User: The target is an Imm33 domain-containing immunity protein from an unclassified Novosphingobium, possibly just one domain of it, and the binder is a 64-residue minibinder.

Target sequence: MAECYALYGDSFTIDDPRPVMQAARYTFFTPPSEAFAAVAAGDWIKAIFRSVPADRKFDAERMWVKVEEVLPDGFAGRLDTTPSDMPQLALGAALFVPRDWAIDIDWAEDHEPPDYPPRRHYWERCMVDACVLDGRSQVDYLYREAGDLHGPDDEYRDSGWRIRGTEEGIAEDKHLGLSPSYVALGAVLNQDDRWLHLVDEPEGEHFQWWDEESRFVRLDD

Starting binder: MTLAELAEANGINPAEYGIDEDGNSDKSSLSDIHQLRFKLEPHVDPQEFDDLVREELGDDFFDR

A model of the two together, with the target as the first chain:
Amino acid sequence: MAECYALYGDSFTIDDPRPVMQAARYTFFTPPSEAFAAVAAGDWIKAIFRSVPADRKFDAERMWVKVEEVLPDGFAGRLDTTPSDMPQLALGAALFVPRDWAIDIDWAEDHEPPDYPPRRHYWERCMVDACVLDGRSQVDYLYREAGDLHGPDDEYRDSGWRIRGTEEGIAEDKHLGLSPSYVALGAVLNQDDRWLHLVDEPEGEHFQWWDEESRFVRLDD
Amino acid sequence: MTLAELAEANGINPAEYGIDEDGNSDKSSLSDIHQLRFKLEPHVDPQEFDDLVREELGDDFFDR
């Protein structure tokens, strides 16, 4: 049975991260189930701890649990992060984290991480209309030009992608005074991933959504 | 300015992304920092963010 998560006076829970993982498919990265299967005593797993009631300035903290025992349904261990704003939960507290609720792994120094297929990350940046980024519009038109918006100290390059919403969405942005944003490709893919198969198309290409056939059409110039 | 201060200035809880009250980098993960970056990208200079990550979490942090 899982440890009791409620303390005298105040309480906490551990979030099920799967709704967030689904909503943020390209930006919320967790190790695969194969990696969690290799976790052993002495490793750390991370979980999202949430105050109950939700009356703090910030209600949730991502904290490490040092694993003492691996069980079929999860991990028993002790809290290994000092909470910033959860007085009901102390460093060293005994905890049980359900297997599906762990969001990350830190391997003990002498524990070689298992091999598993690498996840492709979409960290390079693009320009995107506000209406796309905030979910008011689908991607309707996109083109790739020379990526020249990154600075010398930026970790990730401008991919050159310029991603536009529908004419209605763009008109709404103009009415609201909203401007395009310079963001990671993954942020756009979270909103609309129908264009993912185009992500590696070369500079100079452009594509238009064609409703009748539900696909992007390459445009010739 | 620190990563914690930058996050708070934009209404974001640093602890939600593994940044403790002292800015200790051994508790932050690459995934946490990238998710923080995604939240801040519309509002902050990417060069400023990446520089703060290198200063607080190590020059090789993004290589993890």

What does the site look like?

Expert: Target strands present K46, R62, W64, D104, R125 and A184, while loops supply F28, F29, F58, W123, E155 and Y156. The binder meets this charged and aromatic surface with a long loop, its second and third helices, and the link between them. All structures and binding effects here are computed, not measured.

User: What does Q35M do in the binder's second helix?

Expert: It underperforms the starting design in silico by a wide margin. Binder Q35 rests against target F28 and hydrogen-bonds to target R62; with methionine, no reliable binding mode emerges. Methionine is similar in size but lacks the amide, so that hydrogen bond probably matters.

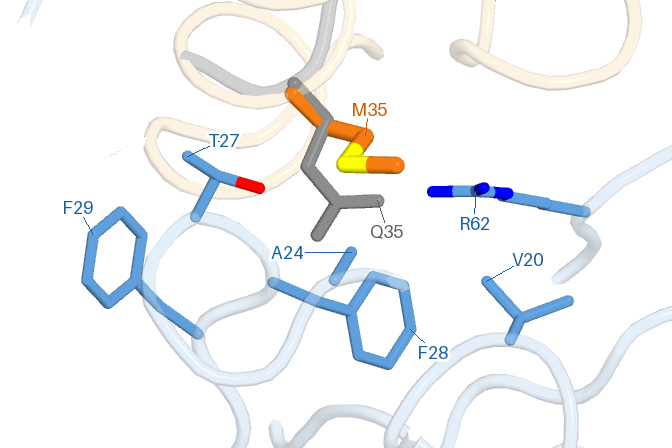
Q35M is shown near target F28 and R62, with the old side chain gray, the new one orange and target residues blue. These views use one predicted model apiece and draw its polar contacts as dashes; a bond that most other predictions lack is treated as absent in the text.

User: What about H34Q, next door?

Expert: This variant outperforms the start in silico and becomes the incumbent, the best design so far. Like the histidine, glutamine lies against target W123 and Y156 and hydrogen-bonds to Y156. Binder A15 gains contact with target F58, but the unchanged local contacts leave the improvement largely unexplained.

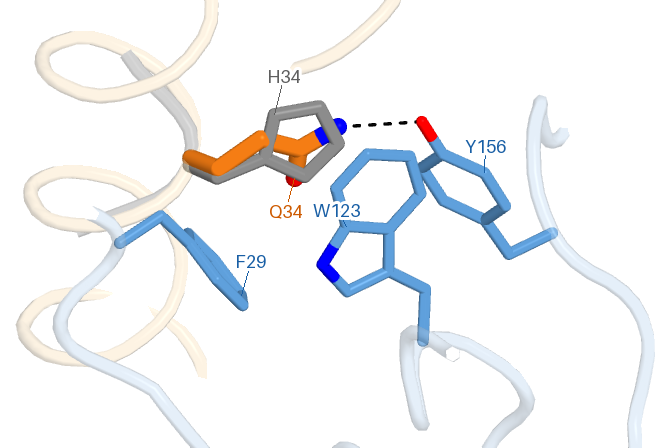
H34Q is shown with target F29, W123 and Y156.

User: How does D32E+E41M compare?

Expert: It heavily underperforms the incumbent in silico. Binder D32, in the second helix, forms salt bridges with target K46 and R62. Binder E41, in the following loop, pairs with target R125 and hydrogen-bonds to the A184 backbone. The variant has no dependable placement. Either lengthening one acid or removing the other could be responsible.

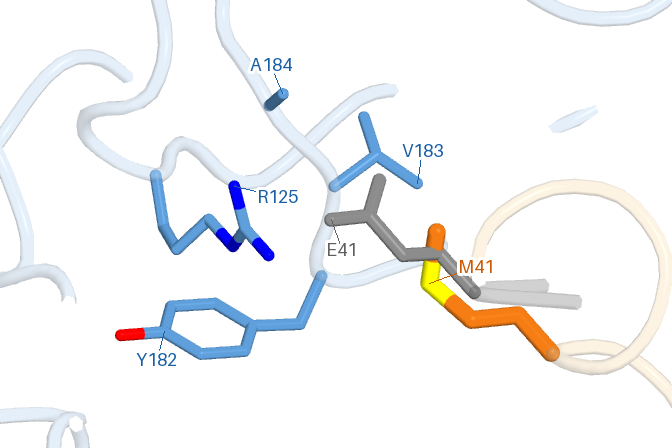
E41M is shown with target R125, V183 and A184.

User: And R37W, in the second helix?

Expert: In silico, it underperforms severely. Binder R37 lies against target Y156, close to the similarly positive R125. Tryptophan removes that potential repulsion, yet the complex can no longer be modelled with confidence. A rigid, bulky ring may not fit where a flexible chain does.

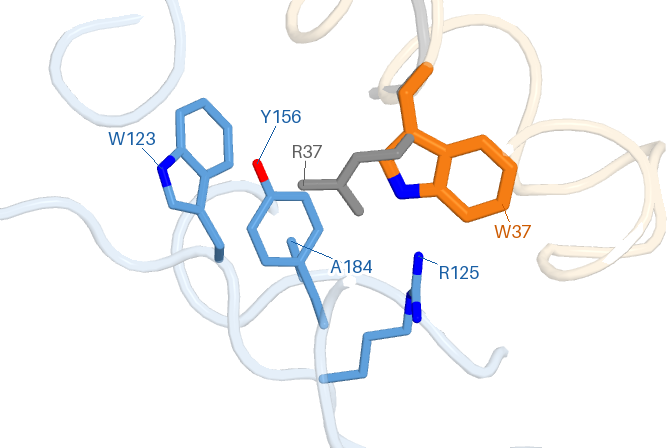
R37W is shown with target W123, R125 and Y156.

User: What happens with E16D+E21K in the long loop?

Expert: The pair underperforms in silico. Binder E16 forms a salt bridge with target R50 and touches A60; aspartate keeps only the backbone hydrogen bond to target R62, and binder A15 and Y17 lose contacts with that arginine. Binder E21 grazes target S84, whereas lysine finds no lasting partner. The shorter acid's reach is a plausible cause, though neither substitution is isolated.

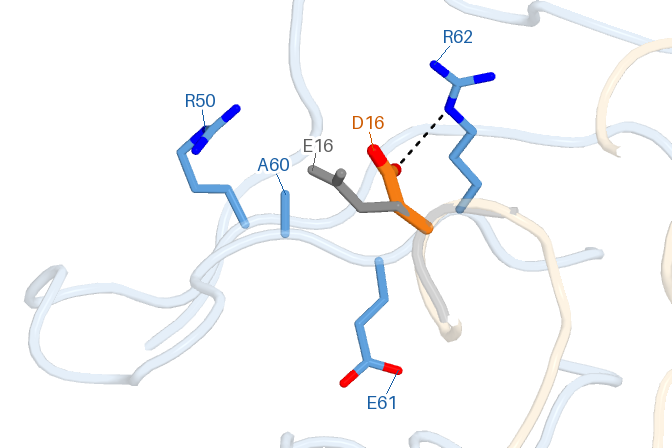
E16D is shown with target R50, A60 and R62.

User: How does S31F+Q47W fare?

Expert: It underperforms in silico by a long way. In the second helix, binder S31 trades its hydrogen bond to the target F29 backbone for phenylalanine contacts with F29 and H121. In the third, tryptophan keeps binder Q47's backbone bond to target D154 but loses contact with D153. Either ring might be too bulky.

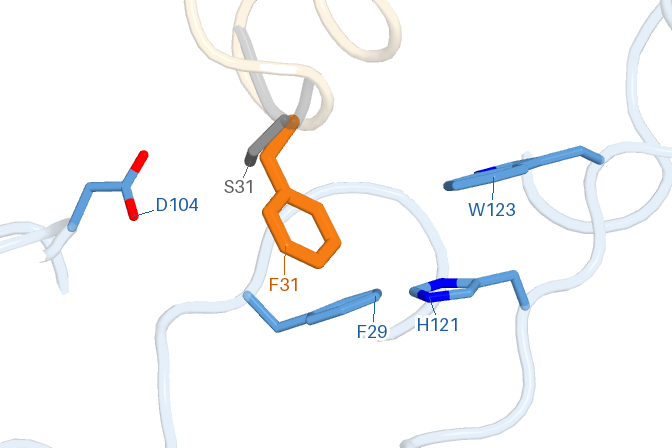
S31F is shown with target F29 and H121.

User: What about Q34D+F38S, both in the second helix?

Expert: This variant underperforms in silico. Binder D34 hydrogen-bonds to target W123 and Y156 but no longer rests on Y156 as glutamine does. Binder F38 nestles among target T27, F29, W123 and A184, of which serine reaches only T27. Losing that hydrophobic filling is a likely cost, although the aspartate may contribute.

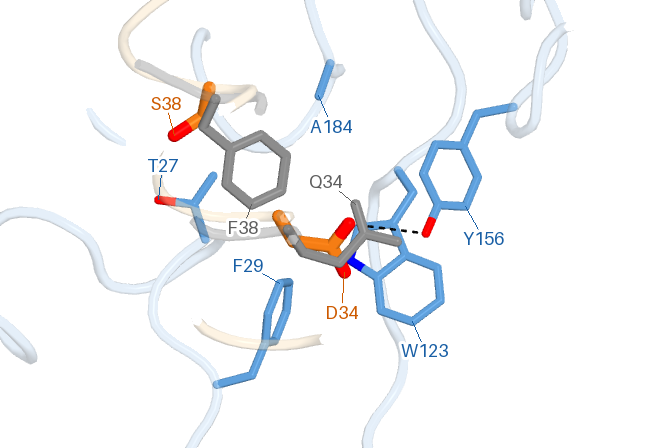
Q34D+F38S is shown with target T27, F29, W123, Y156 and A184.

User: What does E41D do alone?

Expert: It underperforms the incumbent in silico. The shorter acid keeps the salt bridge to target R125 and the bond to the A184 backbone, but stops nestling against V183 and A184. Target Y156 also switches its hydrogen bond from binder Q34 to R37. The looser fit may explain the decline.

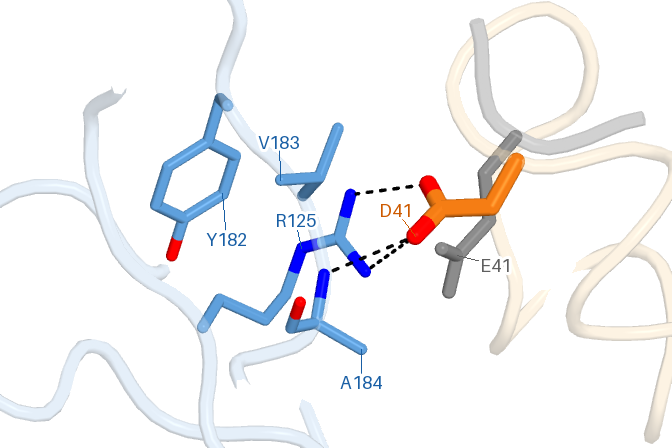
E41D is shown with target R125, V183 and A184.

User: And E21L+E41D?

Expert: Together they outperform the incumbent in silico, and both are carried forward. Binder D41 behaves as it does alone. Leucine at binder position 21 settles against target F58 and S84, where glutamate only brushes S84, and binder E16 gains a backbone hydrogen bond with target A60. Since E41D alone is unfavorable, the gain points to leucine, plausibly through hydrophobic contact with F58.

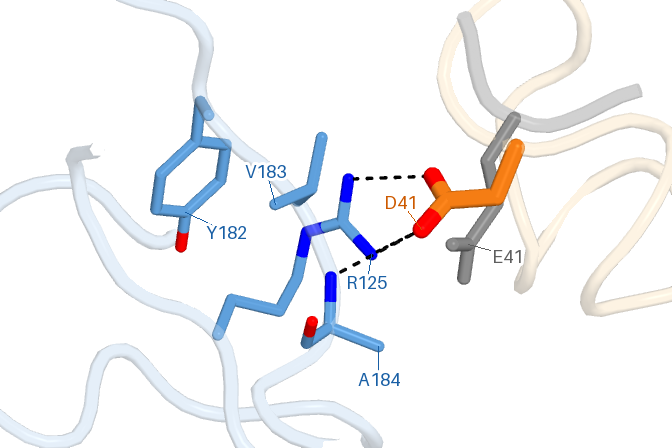
E41D is shown with target R125, Y182, V183 and A184.

User: How does K27R+Q47Y do?

Expert: It underperforms the new incumbent in silico. In the long loop, arginine keeps most of binder K27's contacts, including backbone bonds to target K46 and W64. It adds a salt bridge to target E61 and exchanges a bond to the T82 backbone for one to R62's. Tyrosine loses binder Q47's bond to the target E155 backbone and only skims D154. That loss may outweigh the new ion pair, but the effects cannot be separated.

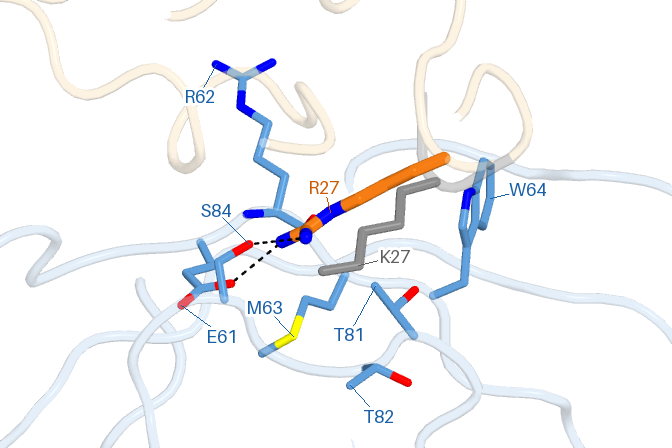
K27R is shown with target E61, R62, W64 and T82.

User: What about A9E, in the first helix?

Expert: It roughly matches the incumbent in silico and is not kept. Neither alanine nor glutamate makes sustained contact with the target, which probably explains why the charge is tolerated.

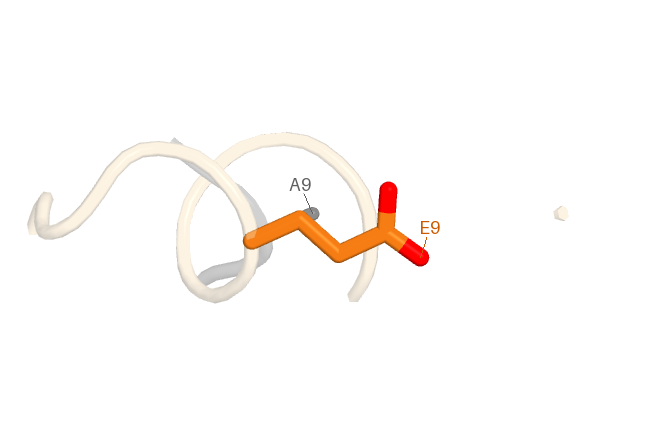
A9E is shown with no target residue close enough to draw.

User: What does D41L do?

Expert: In silico, it underperforms. Leucine still touches target R125 but cannot reproduce aspartate's salt bridge or its hydrogen bond to the target A184 backbone. Binder P42 also loses contact with target V183. This spot appears to prefer a carboxylate.

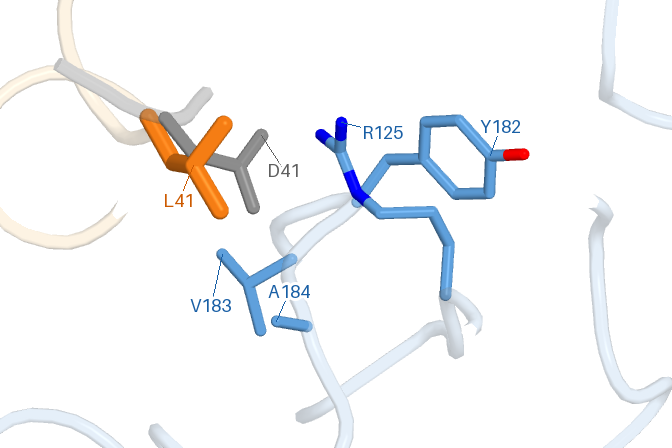
D41L is shown with target R125, V183 and A184.

User: And E8R+E16I?

Expert: The combination underperforms in silico. Binder E8, in the first helix, pairs with target K57 and touches F58; arginine loses both interactions and puts positive charge beside K57. Isoleucine at binder position 16 lies against target A60 and R62 but gives up the R50 salt bridge and the A60 backbone bond. Both remove complementary charge, so either could hurt.

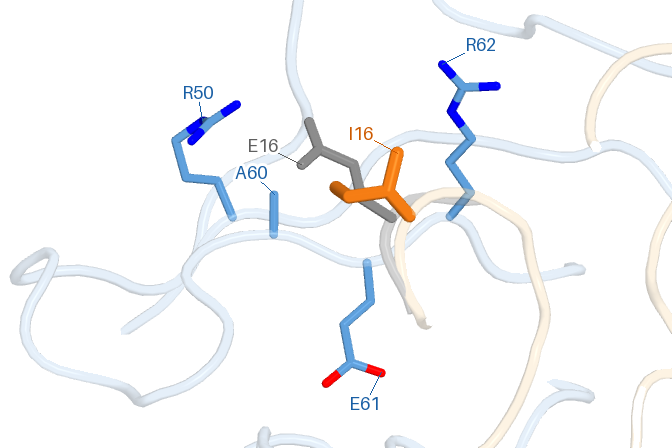
E16I is shown with target R50, A60 and R62.

User: How does E16D+Q34T compare?

Expert: It underperforms sharply in silico. Binder D16 again misses target R50 and A60, keeping just the backbone bond to R62. Threonine at binder position 34 retains glutamine's contact with target F29 and adds W123. The lost salt bridge is a recurring suspect, but a β-branched threonine could also unsettle the helix.

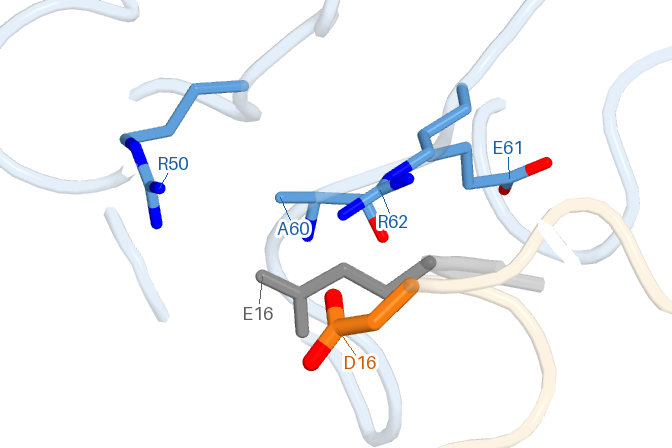
E16D is shown with target R50, A60, E61 and R62.

User: What happens with S29D, just before the second helix?

Expert: This variant underperforms drastically in silico. Binder S29 hydrogen-bonds to target D104, whereas with aspartate no credible complex is predicted. Replacing a hydroxyl donor with a negative charge probably turns attraction into repulsion.

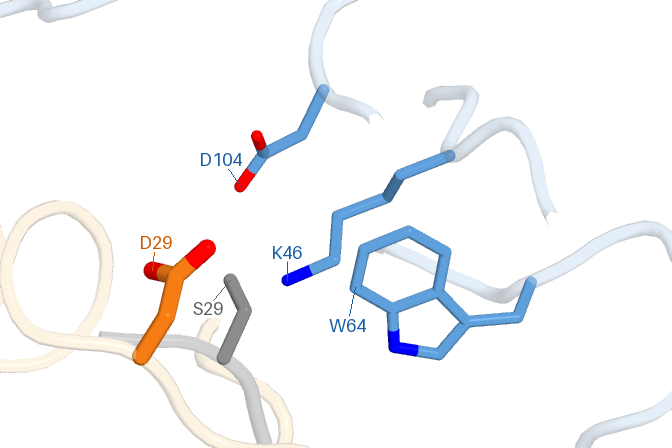
S29D is shown with target K46, W64 and D104.

User: What about A7V+S25P?

Expert: It outperforms the incumbent in silico and takes its place. Neither binder position, in the first helix and long loop respectively, steadily touches the target before or after. Elsewhere, the backbones of binder L21 and D26 gain hydrogen bonds to target S84 and W64, and binder D41 gains contact with target V183. Proline may stiffen the loop into a suitable shape, but valine's share is unknown.

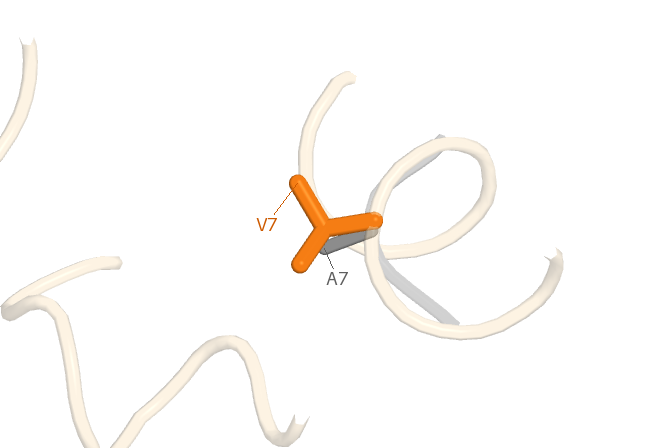
A7V is shown with no target residue near enough to draw.

User: And S31L?

Expert: It performs about level with the incumbent in silico, so serine stays. Leucine replaces the hydrogen bond to the target F29 backbone with contacts to F29, T30, P31 and D104. Binder Q35 picks up a bond to that backbone, while binder Q34, F38 and D41 each lose some contact. The gains and losses seem to cancel.

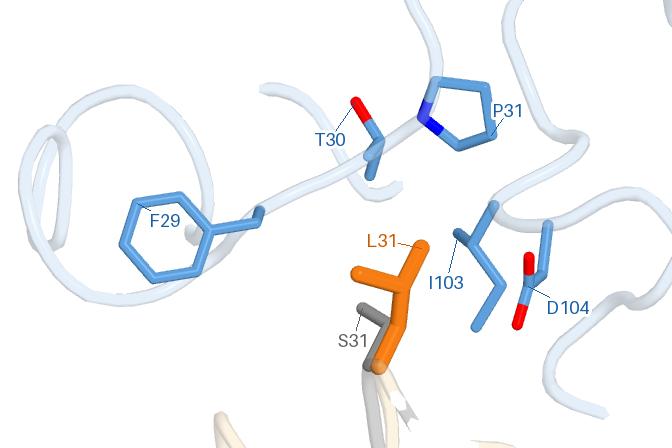
S31L is shown with target F29, T30, P31 and D104.

User: Which design is best overall?

Expert: The one carrying A7V+E21L+S25P+H34Q+E41D. It far outperforms the start in silico, and its interface is predicted with confidence.

Final binder: MTLAELVEANGINPAEYGIDLDGNPDKSSLSDIQQLRFKLDPHVDPQEFDDLVREELGDDFFDR

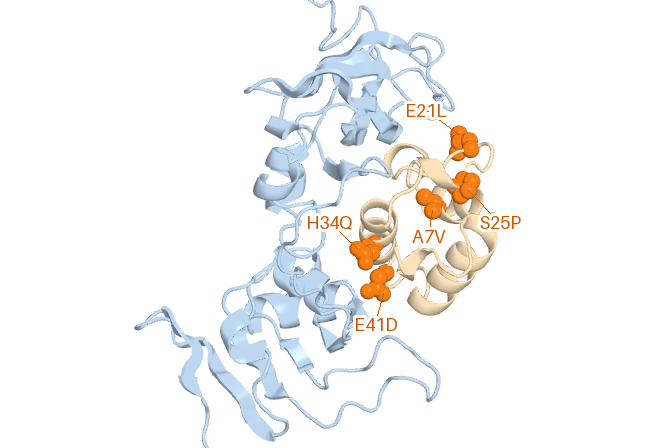
The final complex shows the target in pale blue, the binder in pale orange and side chains that differ from the start as orange spheres.

User: What does this target want from a binder?

Expert: The predictions favor precise polar pairing around hydrophobic contacts. The clearest binder preferences are serine at 29 facing target D104, glutamine at 35 facing target F28 and R62, and an acid at 41 facing target R125. Leucine at 21 suits target F58, glutamine improves on histidine at 34, and arginine beats tryptophan at 37.

With less certainty, because the substitutions come in pairs, they favor keeping binder E8 for target K57, E16 for R50, D32 for K46 and R62, and F38 for the patch around target F29 and W123. The same goes for binder K27, Q47 and the V7 and P25 pair, which may support the loop's backbone bonds. Binder position 9 tolerates glutamate, and 31 tolerates leucine.

The predictions disfavor an acid at binder position 29, nonpolar replacements at 35 or 41, and probably a shorter acid at 16. Every variant introducing a large aromatic ring, whether at 31, 37 or 47, also underperforms in silico.